Minibinder design against phage baseplate assembly protein V

Target sequence: MTDIIVRELLSLRKSIDDLERRLAASHMTGKVVAIDGDRVRLELQPEDSRTGKPFLSPWVQVQEAAGSTGTHFPVAIGDPIRLFSPNGELGSQSIAIRDGYTDDAKNPAKNGELVIAHGRCALRFENGVAVIEADDIIHKSKNLKHNEKNIGDTHTHGGVERGGSNTREPNE

Starting binder: SSSESEYARNEILKRMFIQILKEIIASGGKGSEKAKRILRELLSASPEEALALYFKYRDFLYENQ

Computed backbone of the complex, before any changes:
């Protein structure tokens, strides 16, 4: 009786230790130190206190919208990352997700707007207005239309005769 | 406790180290045979021994990324 109880308590302790290990490994934080296509290698927190050096992850995939619709939001060396590993098993089933904004990586949005920003480029939406910001905007299409009108490179005007002068800059 | 927390962390490191070595082996490159030898040693190691092995071979891991 007592011997059976001791065996069961030791077994439960071992199960609890395994669950604690799995929990600690299931969600980790780190930063990007290497990039290979859609995969990253991370330096994970916490560091080894004896050497002050971080631990390396295996190659892990970065979360994107895979399937019939694709996305690519590039990562850079040093980007903060959260790593999720099913059942605490780090490896091919792990997924890296961009971490939240920090003092060093601040939110680009003003209050109330929707923003997608990358470098000097941004798409901003607020109050029924869509803004495209960039140094250059290049349209690669057969047609560029405003409502029903062709405003692209093949547009034409009627009711004009050829003059000897250049037009003035656009009004407005 | 502190020693229980350290043991759990070293166990996580051992599992990660195993996965990195498997990546190197699967690549089939120049370091593949050395990675197999390290992996055999690592599989019999305690979590504390695995930590020591990790830092012993850290440069090898970086060279075979």
């Amino acid at each position: 009786m007592t011997d059976i109880i001791v065996r069961e308590l030791l077994s439960l302790r071992k199960s609890i230790d395994d669950l604690e290990r799995r929990l600690a490994a299931s969600h980790m934080t780190g930063k990007v130190v290497a990039i290979d296509g859609d995969r990253v290698r991370l330096e994970l927190q916490p560091e080894d206190s004896r050497t002050g050096k971080p631990f390396l992850s295996p190659w892990v995939q970065v979360q994107e919208a895979a399937g019939s619709t694709g996305t690519h939001f590039p990562v850079a060396i040093g980007d903060p990352i959260r790593l999720f590993s099913p059942n605490g098993e780090l490896g091919s089933q792990s997924i890296a997700i961009r971490d939240g904004y920090t003092d060093d990586a601040k939110n680009p949005a003003k209050n109330g707007e929707l923003v997608i920003a990358h470098g000097r480029c941004a798409l901003r939406f607020e109050n029924g207005v869509a803004v495209i910001e960039a140094d250059d905007i290049i349209h690669k299409s057969k047609n560029l239309k405003h409502n029903e009108k062709n405003i692209g490179d093949t547009h034409t005007h009627g009711g004009v005769e050829r003059g000897g002068s250049n037009t003035r800059e656009p009004n407005e | 406790s502190s020693s229980e927390s350290e043991y759990a962390r070293n166990e996580i490191l051992k599992r990660m180290f195993i996965q990195i070595l498997k990546e190197i082996i699967a690549s089939g490159g120049k370091g593949s045979e050395k990675a197999k030898r390290i992996l055999r040693e690592l599989l019999s190691a305690s979590p504390e021994e695995a930590l020591a092995l990790y830092f012993k071979y850290r440069d090898f891991l970086y060279e075979n990324q």

All structures here were generated by a model, and the effects on binding were predicted from them, not measured.

1. The starting binder was the first template. R15Q and Y62K replaced Arg15 in helix 1, which lay against target Arg21 and formed a salt bridge with Glu89, and Tyr62 in helix 3, which touched target Leu56 and hydrogen-bonded to Glu43. In a word, the prediction was worse. No reliable bound pose emerged, so neither edit could be singled out, and both were dropped.

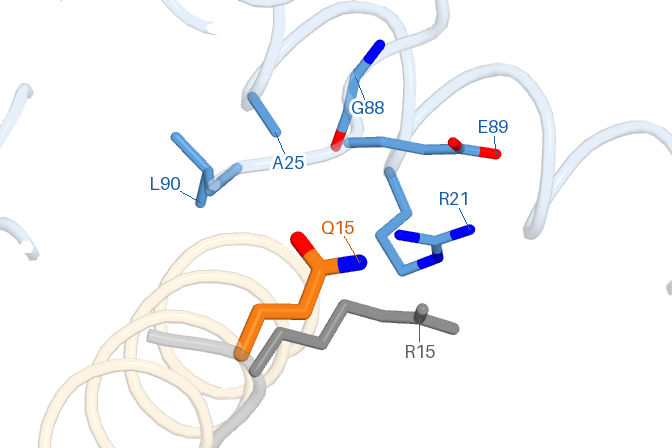
R15Q near target Arg21 and Glu89, with the old side chain gray, the new one orange and target residues blue. These views use one predicted model apiece and draw its polar contacts as dashes; a bond that most other predictions lack is treated as absent in the text.

2. I12K and E23D changed helix 1, where Ile12 rested on target Ala24, Ala25 and Met28, and Glu23 paired with target Arg41 and contacted Pro58 and Trp59. Following these edits, the complex was predicted to be less stable, and the template stood. The binder could not be placed with confidence. A charge on a nonpolar patch and a shorter acid were both plausible causes.

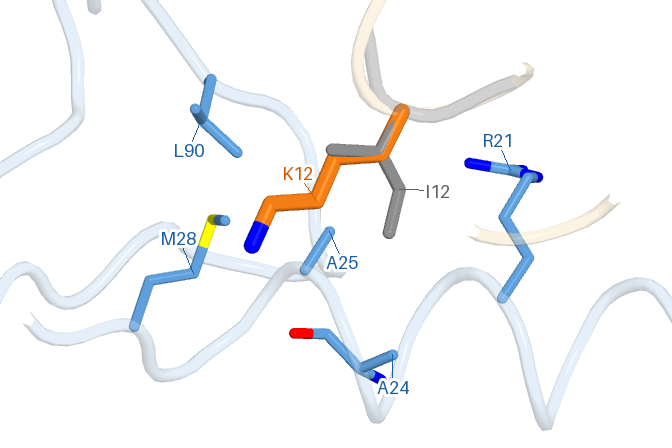
I12K laid onto the template's pose, near target Ala24, Ala25 and Met28.

3. A8Y and I20L, both in helix 1, replaced an alanine that grazed target Arg21 and an isoleucine against target Leu56 and Ser57. After these edits, the binder was predicted to bind tighter, and it became the template. In a shifted pose, Tyr8 lay against target Glu20 and Arg21 and hydrogen-bonded to Glu20, while Leu20 met target Pro58. Binder Arg9 gained a salt bridge to target Asp48. The ring probably reached surface that alanine could not, though its effect was not isolated.

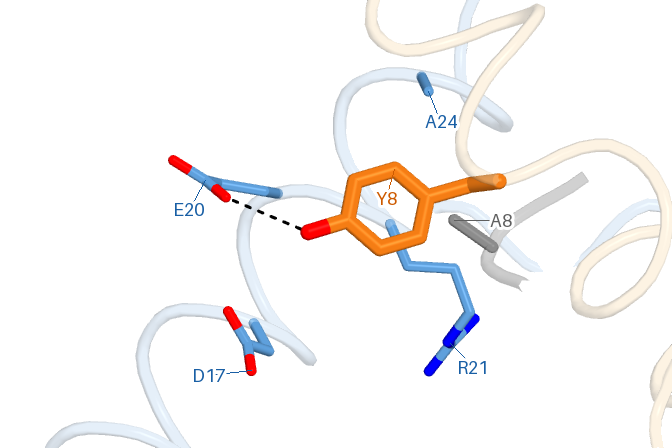
A8Y near target Glu20 and Arg21.

4. Y8E and R15L removed the ring on target Glu20 and Arg21 and the arginine near target Arg21 and Arg22. In the model, they rendered the binder less sticky, and neither was kept. Glu8 found no lasting contact, and Leu15 only brushed target Arg21. Lost packing and an acid near target Glu20 may have outweighed any relief of repulsion between arginines.

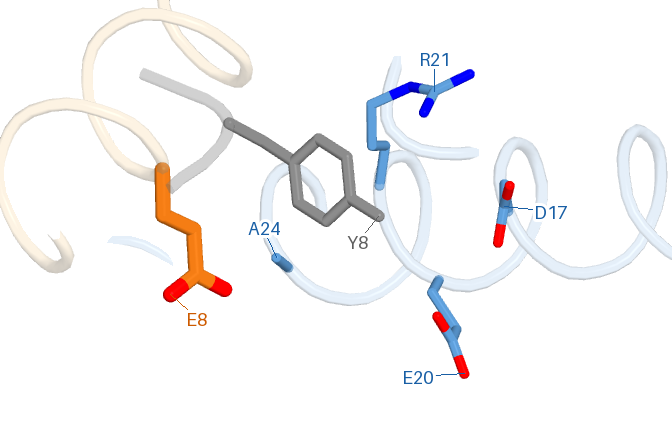
Y8E near target Asp17, Glu20 and Arg21.

5. E6V changed a helix 1 residue touching target Pro46, and F55D a helix 3 ring against target Asp48 and Lys53. Introducing them gave no real shift in predicted binding, and the template stayed. Val6 met target Thr51, Asp55 held no steady contact, and binder Arg9 moved from target Asp48 to Gly52 and Lys53. Gains and losses may have cancelled.

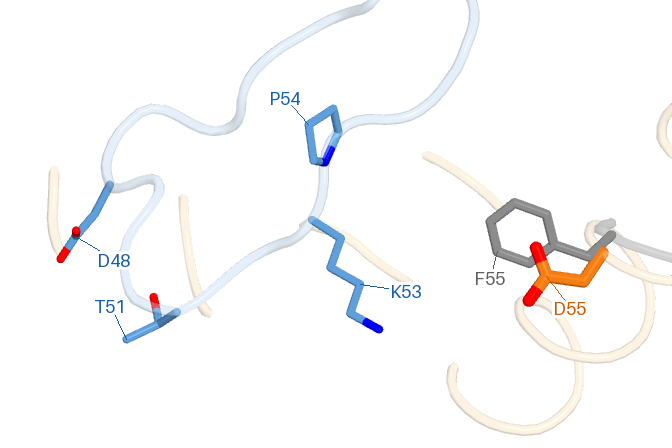
F55D near target Asp48 and Lys53.

6. I12L altered the helix 1 residue on target Ala24 and Ala25, and E48K a helix 3 residue that skimmed target Arg50. The model's guess was that they weakened binding greatly, and both were dropped. There was no dependable pose to explain this. Leucine's different branching might have fitted poorly, or Lys48 might have repelled target Arg50.

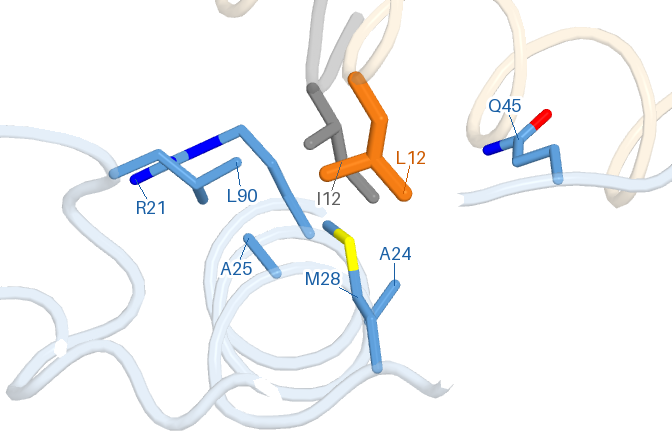
I12L near target Ala24 and Ala25.

7. F55Y added a hydroxyl to the helix 3 ring beside target Asp48 and Lys53. The prediction, in a word, was better, and the edit entered the template. Tyr55 stayed against target Lys53 and hydrogen-bonded to the backbone of Pro54. That bond probably explained the gain, which came although binder Arg9 lost its salt bridge to target Asp48.

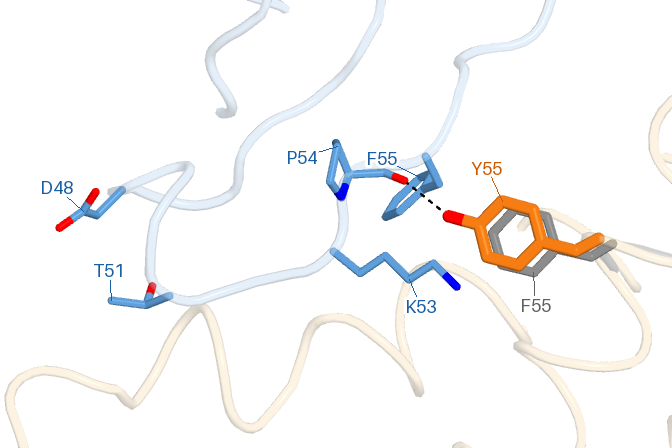
F55Y near target Lys53 and Pro54.

8. M16F replaced the helix 1 methionine lying on target Phe55 and Leu90. Following this edit, the modelled complex was far less stable, and the template was retained. No convincing pose was found. In this template, a rigid ring may have lacked room where flexible methionine fitted.

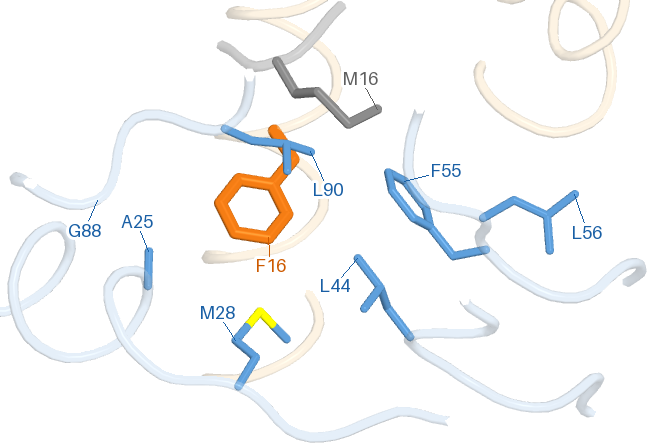
M16F near target Phe55 and Leu90.

9. I12A shortened the helix 1 side chain on target Ala24, Ala25 and Leu90, and R58Y replaced a helix 3 arginine on target Leu56. After these edits, tighter binding was predicted, and both were carried forward. The pose shifted, with Ala12 against target Ala25 and Tyr58 across target Lys53, Pro54 and Leu56. Binder Tyr8 and Arg9 gained hydrogen bonds to target Asp17 and the Leu44 backbone, respectively. Alanine may have let the helix settle while the new ring covered the target loop.

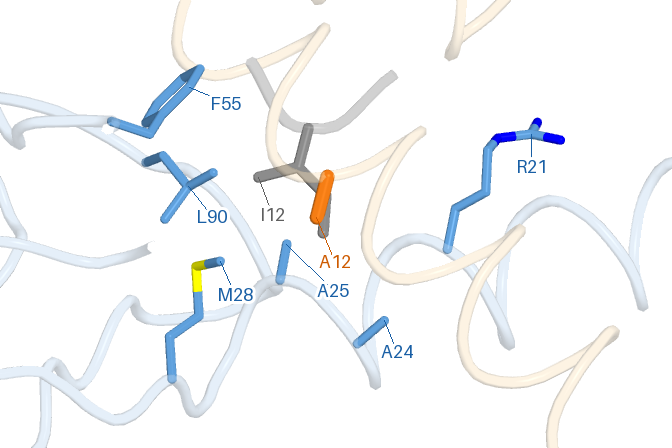
I12A near target Ala24, Ala25 and Leu90.

10. R9F and N10E changed helix 1, where Arg9 hydrogen-bonded to the backbone of target Leu44 and Asn10 had no regular partner. They rendered the modelled binder far less sticky and were discarded. Phe9 touched target Gln45 and Phe55, Glu10 stayed free, and binder Tyr8 and Leu13 lost some of their earlier contacts. Losing arginine's hydrogen bond, which a phenyl ring cannot make, may have unseated the helix.

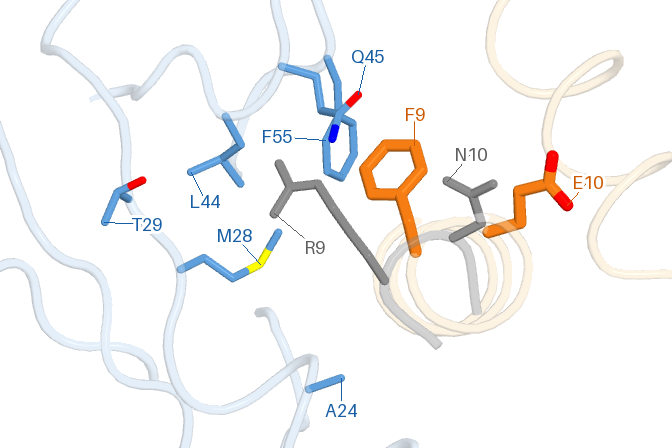
R9F and N10E near target Leu44, Gln45 and Phe55.

11. Y8R and E11K replaced the helix 1 tyrosine bonded to target Asp17 and Glu20 and the glutamate against target Arg21. Introducing them brought a decline in predicted binding, so the template stood. Arg8 touched target Glu20 without either hydrogen bond, and Lys11 remained against target Arg21. The lost bonds and added positive charge beside that arginine were likely costs.

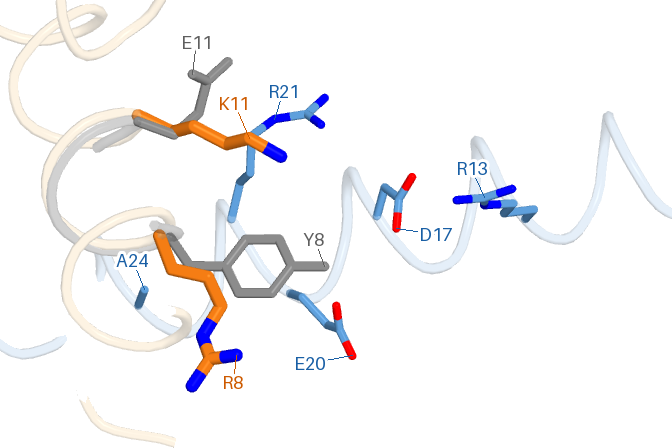
Y8R and E11K near target Asp17, Glu20 and Arg21.

12. L13H changed a helix 1 leucine nestled against target Met28, Gln45 and Phe55. The computed guess was that it weakened binding, and it was not kept. His13 retained the latter two contacts but lost target Met28, and binder Arg9 lost its bond to the target backbone. A polar ring probably suited this largely nonpolar spot less well.

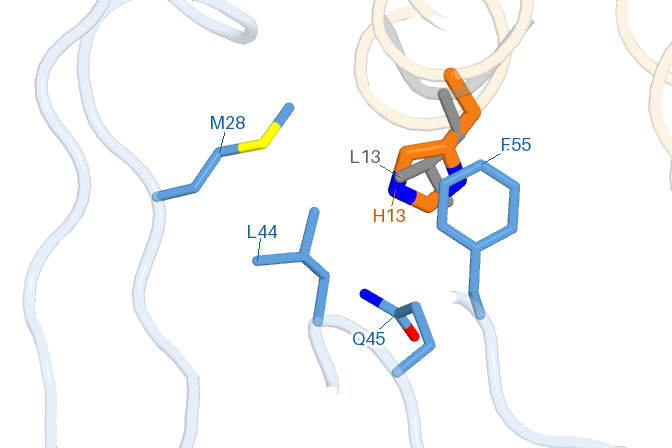
L13H near target Met28, Gln45 and Phe55.

13. A45M lengthened a binder loop residue with no lasting target contact. In a word, the predicted effect was neutral, and the template was unchanged. Met45 found no partner either, presumably because it lay too far from the target.

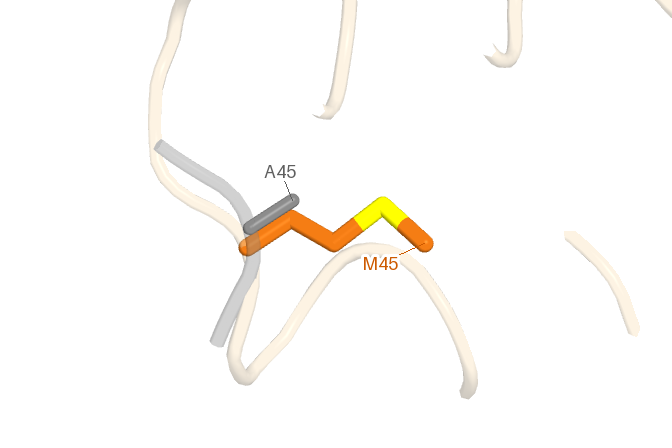
A45M, with no target residue close enough to be drawn.

14. Y8N and A12I replaced the helix 1 tyrosine on target Asp17, Glu20 and Arg21 and the alanine on target Ala25. Following these edits, the complex was predicted to be much less stable, and both were dropped. Asn8 scarcely reached target Arg21, while Ile12 touched target Ala24 and Ala25. Binder Arg9, Leu13 and Met16 each lost a contact, suggesting that the missing ring, the restored bulk or both had displaced the helix.

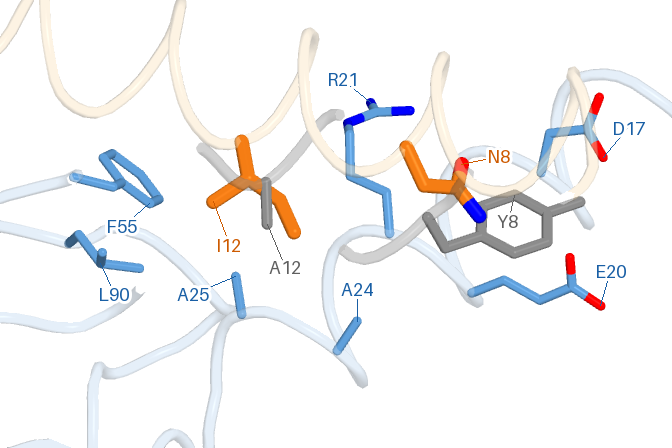
A12I and Y8N near target Glu20, Arg21, Ala24 and Ala25.

15. M16F and L20Q changed helix 1, where Met16 touched target Leu44, Phe55, Ser57, Pro58 and Leu90, and Leu20 touched target Pro58. After these edits, the binder was expected to bind tighter, and it became the template. Phe16 kept all of methionine's partners but Leu44, and Gln20 had no steady contact. Binder Arg15 regained its salt bridge to target Glu89, and Tyr55 settled against target Pro54 and Phe55. The contrast with round 8 suggested that the pose adopted in round 9, or the loss of Leu20, had made room for the ring.

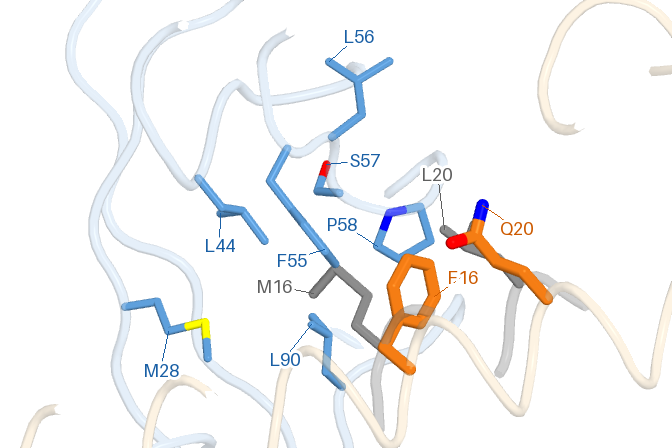
M16F and L20Q near target Phe55, Pro58 and Leu90.

16. S5E and F16H, in helix 1, replaced a serine with no regular partner and the ring on target Phe55, Ser57, Pro58 and Leu90. Introducing them left predicted binding about the same, and the template stayed. Glu5 remained free, and His16 kept all of those contacts except Ser57. Ring shape may have mattered more here than hydrophobicity.

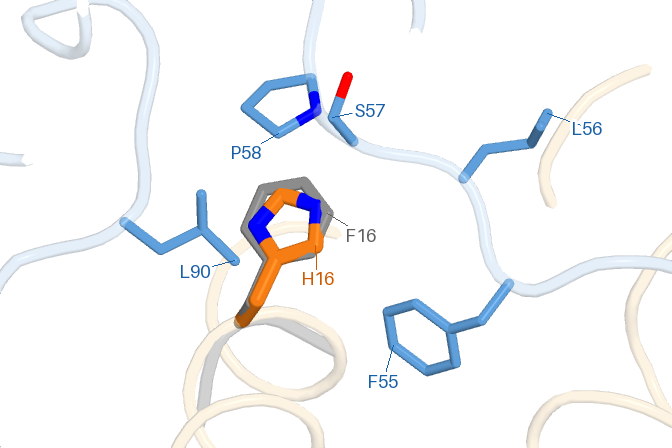
F16H near target Phe55, Pro58 and Leu90.

The best design came from round 15. It carried A8Y, I12A, M16F, I20Q, F55Y and R58Y, and was predicted to bind far better than the starting binder, through a confidently modelled interface.

Final sequence: SSSESEYYRNEALKRFFIQQLKEIIASGGKGSEKAKRILRELLSASPEEALALYYKYYDFLYENQ

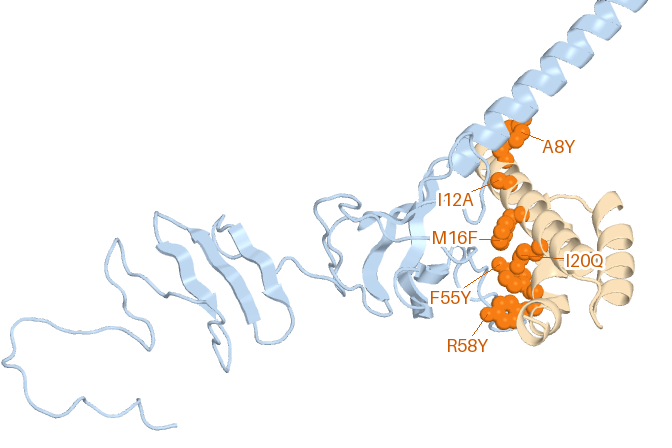
The final complex, with the target pale blue, the binder pale orange and side chains that differ from the start as orange spheres.

On binder helix 1, the predictions favored tyrosine at position 8 against target Asp17, Glu20 and Arg21, arginine at 9 to bond with the target Leu44 backbone, a small residue at 12 facing target Ala25, and leucine at 13 against target Met28 and Phe55. Binder Glu11 and Arg15 lay against target Arg21, with Arg15 also pairing with target Glu89. A ring at 16 suited target Phe55, Pro58 and Leu90, but only in designs that also had Ala12, Gln20 and Tyr58.

On helix 3, they favored tyrosines at 55 and 58, which joined binder Leu51, Tyr54 and Tyr62 in covering the target loop from Lys53 to Leu56, while binder Asp59 paired with target Lys53. They disfavored histidine at binder position 13, and variants that removed Tyr8, Arg9, Glu11 or Arg15 or introduced a large side chain at 12, although all but the histidine result came from paired edits.